Scientist: A loop glutamate on our target, a CRISPR-associated protein from an Ignavibacteriota bacterium, meets both aromatic and charged side chains of a nanobody's framework.

The target sequence is: MLINISNNHSSSWQTNQLEMAINKYESIVDFDFPRIDPILSEDEINEISEDYYIKIIPYFSNADRFNAVHLMAEPTFTFCLVSKLLKKGIEVISSTTKGEIKNTKEEGEIEFVKFRKYSNF

The starting nanobody is: QVQLQESGGGLVQAGGSLRLSCVASGRSIGDDWSVWFRQAPGKERKFVAAIQDERTFSAESVKGRFTISRDNAKNTVHLQMNSLKPEDTAVYYCHSLNEPTGAKYWGKGTQVTVSS

Structure prediction before any mutation:
């Protein structure tokens, strides 16, 4: 199962992105995108990330071949949540894209390339 | 509690057509991600087509040949398969995901065999 936490609901993904995700993870669940208010403190970011972490864990089953979180959000929230997930041994991924910014943002302008893991080296 | 039952598989000649149906019982699947997968012998299960709301997706290998649809009144998902090729030979599985709960269900599969 793949949990999607990004500004793009999986129903809006390009077909190659969706195909790649479903082939590996079989199921996609979209969580509400975290709107991180610029005024929030580090402690408040940690609280929001903890809330997401607690909500994520029940979705994963040992019966699934692969479980991951697709996470593309505000950087300080992202770092906090990735740190909690990686500590639990849960894979976290992002999407990479290619394309030119000169044109409209219609789905054909920016092309999905691959998923990339968040890694500790 | 929720059961998915596929039907419409069989033997067909290359260039022919089949229509698969997946009937759900025990719950409405109208708001679910509904997905057709297929598995050829000795291979991993692969995405074929998906539907959520009115938006549909097809794997590149079946684009323009296969069409997924949903009849919410009958709680049924269909896969219309046209211009069938021997490479389409597989067991076809219906899959449904309820996003709010994360609950997911699999059918038992239906065999499709395309002869040359």
């Amino acid at each position: 199962m793949l949990i999607n936490i990004s500004n793009n609901h999986s129903s809006s993904w390009q077909t190659n992105q969706l195909e790649m995700a479903i082939n590996k993870y079989e199921s996609i669940v979209d969580f509400d995108f975290p709107r991180i208010d610029p005024i929030l403190s580090e402690d408040e970011i940690n609280e929001i990330s903890e809330d997401y972490y607690i909500k994520i864990i029940p979705y994963f089953s040992n019966a699934d071949r692969f479980n991951a979180v697709h996470l593309m959000a505000e950087p300080t929230f992202t770092f906090c949540l990735v740190s909690k997930l990686l500590k639990k041994g849960i894979e976290v991924i992002s999407s990479t894209t290619k394309g030119e910014i000169k044109n409209t943002k219609e789905e054909g302008e920016i092309e999905f390339v691959k998923f990339r893991k968040y890694s500790n080296f | 509690q929720v059961q998915l039952q596929e039907s419409g598989g069989g033997l067909v000649q290359a260039g022919g057509s089949l229509r698969l149906s997946c009937v759900a019982s025990g719950r409405s699947i109208g708001d679910d991600w509904s997905v057709w997968f297929r598995q050829a012998p000795g291979k991993e299960r692969k995405f074929v087509a998906a539907i959520q709301d009115e938006r549909t997706f097809s794997a590149e290998s079946v684009k323009g040949r296969f069409t997924i649809s949903r009849d919410n009144a009958k709680n049924t998902v269909h896969l219309q398969m046209n211009s069938l090729k021997p490479e389409d030979t597989a067991v076809y599985y219906c899959h449904s995901l309820n996003e709010p709960t994360g609950a997911k269900y699999w059918g038992k599969g239906t065999q499709v065999t395309v002869s040359s």

Colleague: That is the target's Glu26, numbering sequentially along each chain. The binder's Phe37 and Trp106 rest against it, and Arg45 forms a salt bridge with it. Every structure and binding outcome here is computed, and none comes from measurement.

Scientist: What does L97G do? The binder's Leu97, in CDR3, lies against the target's Ser27, Ile28 and Val29.

Colleague: It is predicted to weaken binding, so the start remains the running best. The variant has no reliable docked position. Removing the side chain probably costs hydrophobic contact with that strand and loosens the loop.

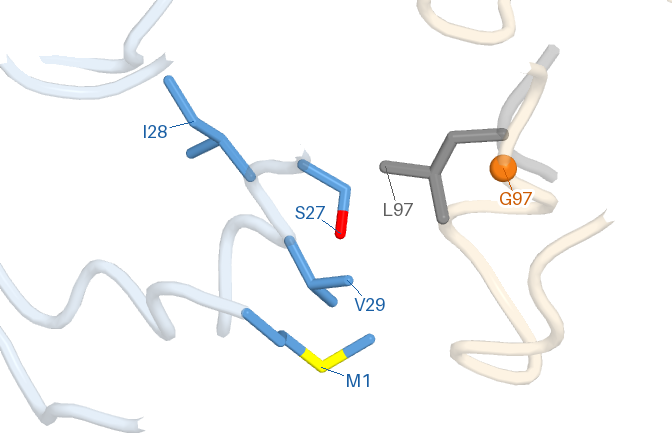
L97G beside the target's Ser27, Ile28 and Val29, with the old side chain gray, the new one orange and target residues blue. These views use one predicted model apiece and draw its polar contacts as dashes; the text follows the consensus of the predictions, so the two can differ.

Scientist: And K104H? Lys104 in CDR3 touches the target's Met1 and forms a salt bridge with its Asp64.

Colleague: The modelled interaction is essentially unchanged, and lysine stays. Histidine loses the Met1 contact but hydrogen-bonds to Asp64, which may compensate for the salt bridge.

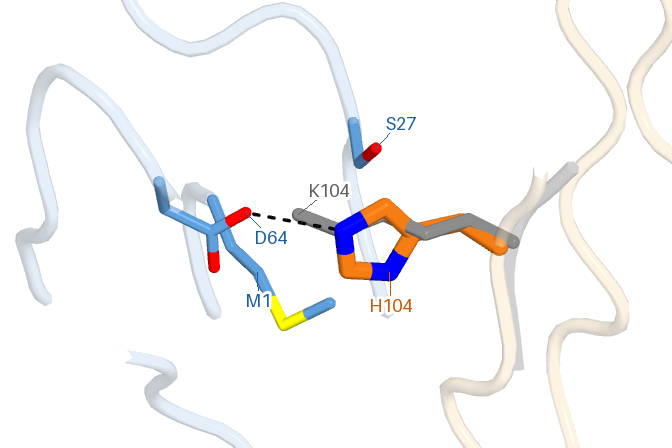
K104H with the target's Met1, Ser27 and Asp64.

Scientist: Gly102, also in CDR3, only grazes the target's Met1, Val29 and Tyr59. What about G102F?

Colleague: That variant is far less likely to bind, by the model. No dependable pose emerges. The ring may be too large for the space, or the loop may need glycine's backbone freedom.

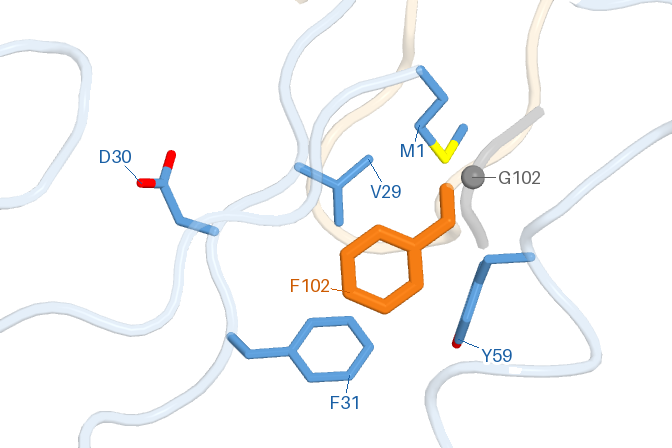
G102F amid the target's Met1, Val29, Asp30, Phe31 and Tyr59.

Scientist: The binder's Ala59, in CDR2, just brushes the target's Glu19. How does A59L fare?

Colleague: The predicted effect is strongly negative. The complex cannot be placed with confidence, so I can only infer that leucine is too bulky beside that helix.

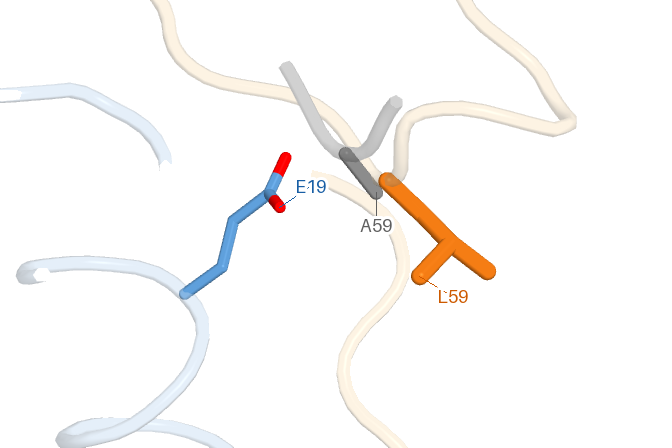
A59L next to the target's Glu19.

Scientist: Back to Leu97, on the target's Ser27 to Val29 stretch. What happens with L97F?

Colleague: The modelled interaction gets much stronger, making this the running best. Phe97 keeps Ser27 and Ile28 and trades Val29 for the target's helical Ile22. The binder's Val35 also reaches Ile22, its Phe47 settles against Asn23, and its Arg45 gains a backbone hydrogen bond to Arg65, while its Trp33 leaves Ser10 and Ser11. The ring plausibly fits better between helix and strand.

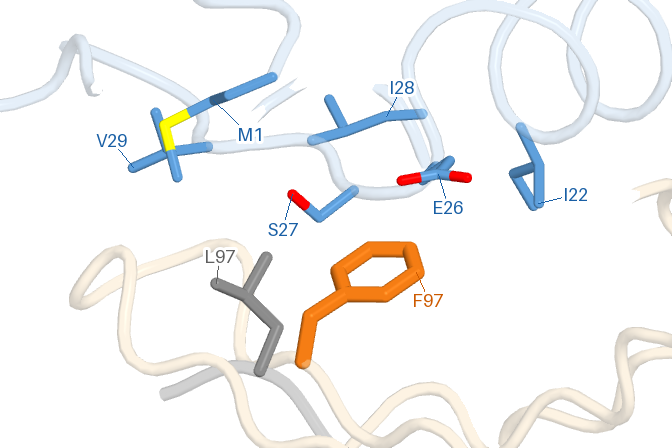
L97F with the target's Ile22 and Glu26 through Val29.

Scientist: From there, what about F97Y, given that Phe97 contacts the target's Ile22, Ser27 and Ile28?

Colleague: It is predicted to be damaging, so phenylalanine stays. Tyrosine holds Ser27 and Ile28 but loses Ile22. Its hydroxyl may be unwelcome near that nonpolar side chain.

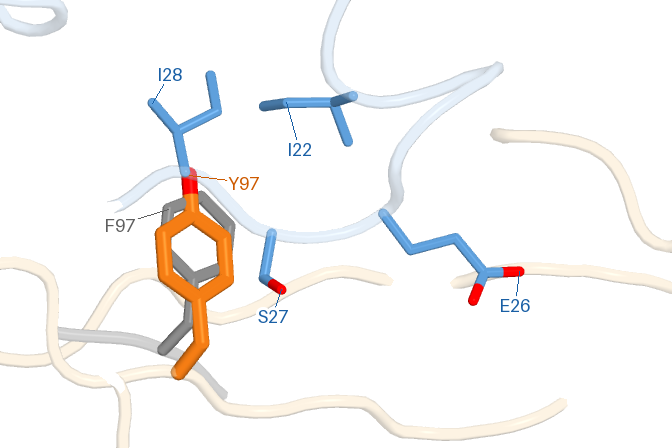
F97Y with the target's Ile22, Glu26, Ser27 and Ile28.

Scientist: What does G102A do, where the glycine skims the target's Met1, Val29 and Tyr59?

Colleague: The modelled interaction gets weaker. Alanine does sit against Val29 and Tyr59, so added contact is not enough. Even a methyl group may crowd the loop or strain its backbone.

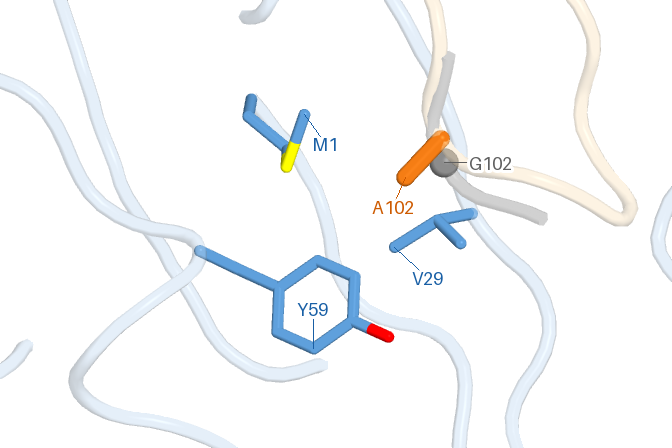
G102A near the target's Met1, Val29 and Tyr59.

Scientist: And F97I, replacing the ring that meets the target's Ile22, Ser27 and Ile28?

Colleague: It is predicted to be tolerated, with no clear gain, so Phe97 remains. Isoleucine retains only Ser27, but the binder's Trp33 recovers the target's Ser10 and Ser11, perhaps offsetting the loss. Neither a ring nor direct contact with Ile22 seems essential, then. The contacts don't explain why leucine does so much less well.

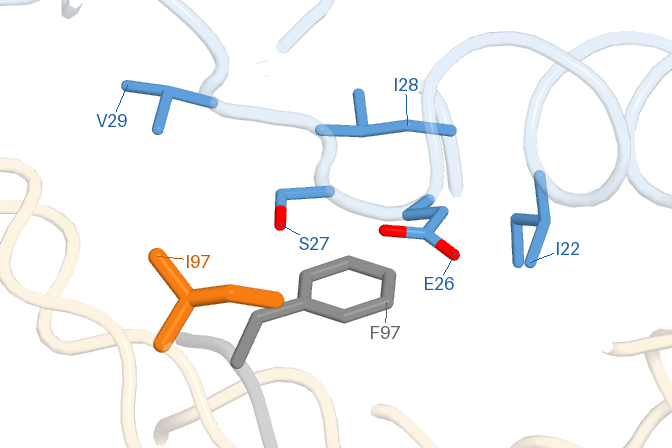
F97I with the target's Ile22 and Glu26 through Val29.

Scientist: Thr101 in CDR3 lies at the fringe of the target's Val29 and Tyr59. What is the effect of T101I?

Colleague: Binding is predicted to weaken. Isoleucine hardly reaches Tyr59. Elsewhere the binder's Trp33 regains Ser10 and Ser11, but the contacts that Val35, Phe47 and Arg45 gained with L97F disappear. A nonpolar side chain here may shift how the nanobody sits.

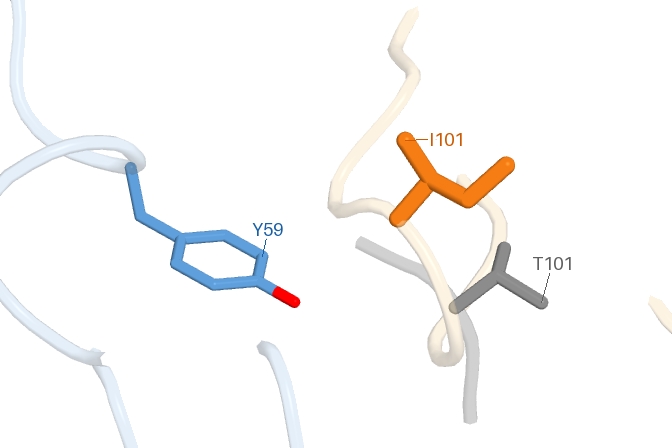
T101I beside the target's Tyr59.

Scientist: T101V keeps the shape of that threonine, with its faint contact to the target's Val29 and Tyr59. How does it compare?

Colleague: It is less likely to bind than the running best, by the model. The contacts shift much as with isoleucine. Since valine is about threonine's size, the missing hydroxyl is the likelier cause.

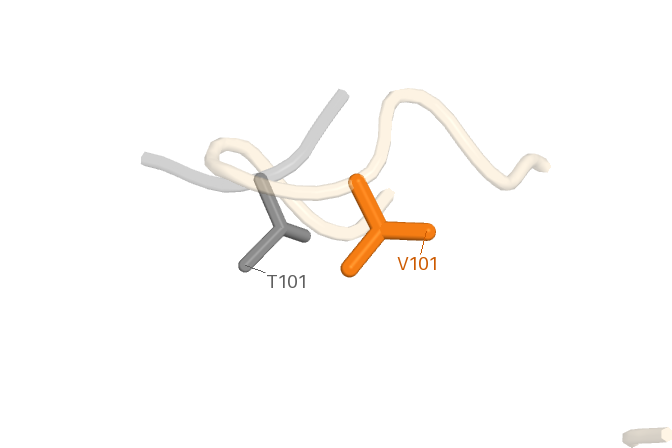
T101V, with no target residue near enough to be drawn.

Scientist: In the running best, Phe57 of CDR2 leans on the target's Thr15 and Leu18. What about F57Y?

Colleague: The predicted effect is neutral, and the mutation isn't carried forward. Tyrosine keeps both partners and adds Glu19. This partly polar helix face appears to accept either ring.

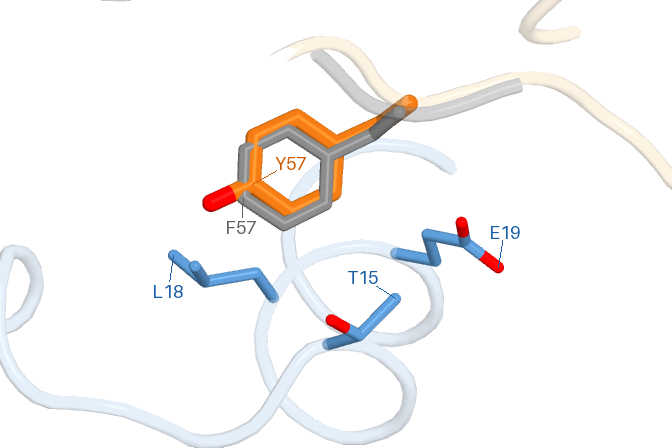
F57Y against the target's Thr15, Leu18 and Glu19.

Scientist: The binder's Gly30, in CDR1, has no consistent contact with the target. What does G30A do?

Colleague: It is predicted to be advantageous, and G30A+L97F becomes the running best. Alanine makes no lasting contact either, so the interface doesn't explain the gain. It might steady CDR1 by restricting the backbone.

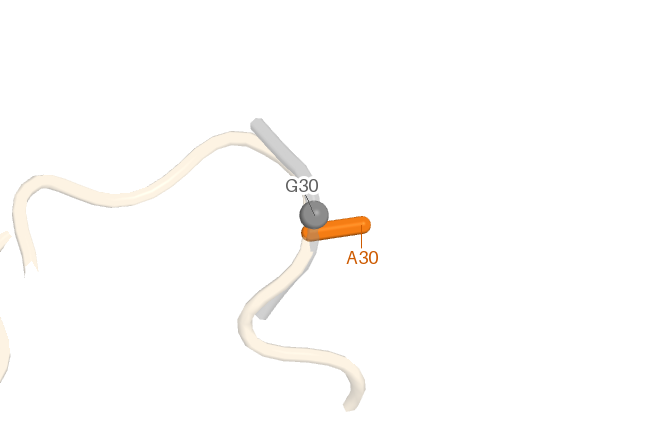
G30A, with no target residue within drawing range.

Scientist: What about G102D, at the glycine lightly touching the target's Met1, Val29 and Tyr59?

Colleague: The modelled interaction gets much weaker, with no trustworthy pose. Beyond the apparent cost of any side chain here, aspartate would bring a charge into largely nonpolar surroundings.

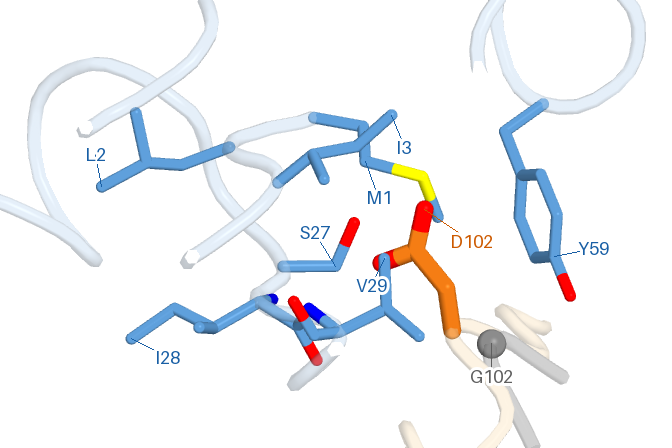
G102D laid onto the earlier design's pose, near the target's Met1, Val29 and Tyr59.

Scientist: And G102V, for that same glycine at the edge of those target residues?

Colleague: It is predicted to be severely damaging. Valine contacts Tyr59, but the binder's Glu99 loses its backbone pairing with the target's Asp30, and Phe57 loses a contact with Glu19. A branched side chain probably distorts CDR3.

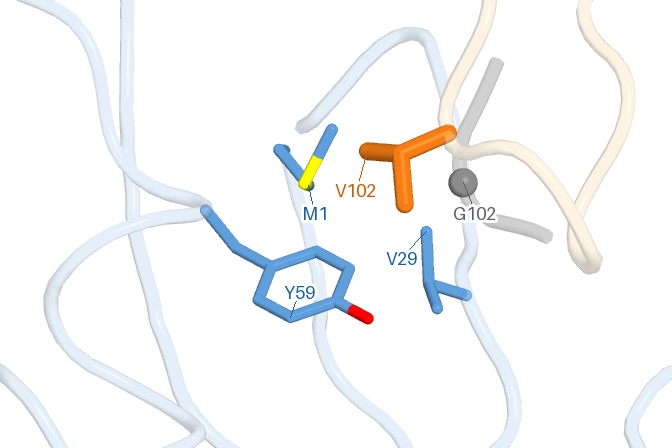
G102V with the target's Met1, Val29 and Tyr59.

Scientist: Glu99 in CDR3 lies against the target's Asp30 and hydrogen-bonds to it backbone to backbone, with their negative charges close together. What does E99S do?

Colleague: This mutation is predicted to strengthen binding, and it joins the running best. Serine keeps the backbone pairing and adds a side-chain hydrogen bond to Asp30. The binder's His95 gains a hydrogen bond to Ser27, while its Arg55 loses one to Ser11. Replacing charge repulsion with a hydrogen bond is the likely benefit.

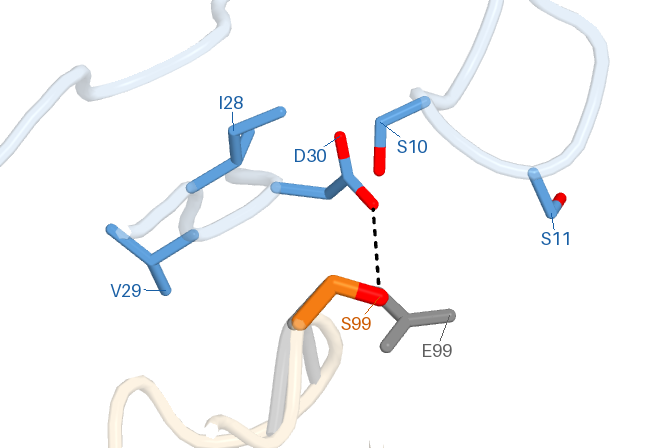
E99S with the target's Ile28, Val29 and Asp30.

Scientist: How does T101S fare, with Thr101 only just reaching the target's Val29 and Tyr59?

Colleague: It is predicted to be tolerated without improvement, so threonine stays. Serine makes the same faint contacts, which fits the idea that the hydroxyl matters more than the methyl group.

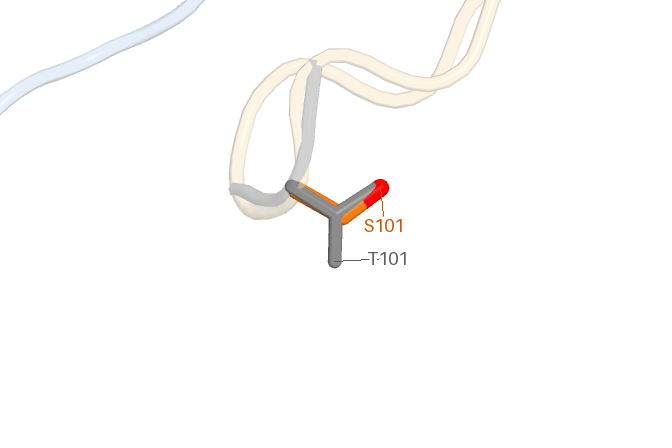
T101S, with no target residue close enough to show.

Scientist: Which design comes out best overall?

Colleague: G30A+L97F+E99S, which has a confidently modelled interface and is far more likely to bind than the start, by the model.

Its sequence is: QVQLQESGGGLVQAGGSLRLSCVASGRSIADDWSVWFRQAPGKERKFVAAIQDERTFSAESVKGRFTISRDNAKNTVHLQMNSLKPEDTAVYYCHSFNSPTGAKYWGKGTQVTVSS

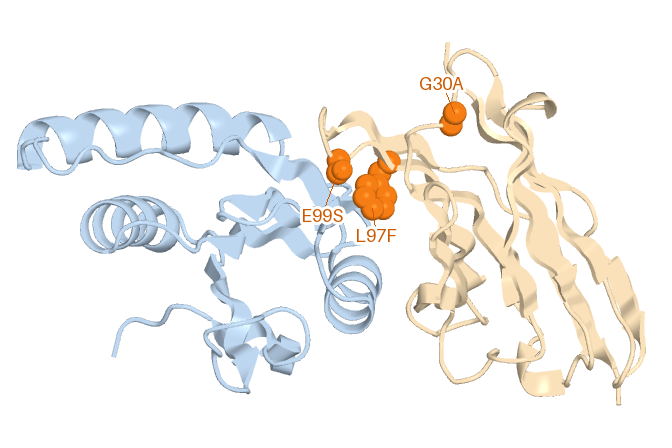
The whole final complex, with the target pale blue, the binder pale orange and side chains that differ from the start as orange spheres.

Scientist: So what does this target want from a binder?

Colleague: The predictions favor hydrophobic cover for the target's Ile22 and neighboring strand, with phenylalanine or isoleucine at binder position 97, supported by Val35, Phe37 and Phe47. The binder's Trp33 and either phenylalanine or tyrosine at 57 cover the target's Leu18. Among polar contacts, the binder's Arg45 pairs with Glu26, His95 with Ser27, Arg55 with Trp13 and Thr15, and lysine or histidine at 104 with Asp64. Of all these binder positions, only 57, 97 and 104 are varied here, so the others' importance rests on contacts alone.

The predictions also favor serine over glutamate at binder position 99, facing the target's Asp30, along with a small hydroxyl-bearing residue at 101, glycine at 102 and alanine at 30. They argue against glycine, leucine or tyrosine at 97, leucine at 59, nonpolar replacements at 101, and every side chain tried at 102, however inviting the nearby target surface looks.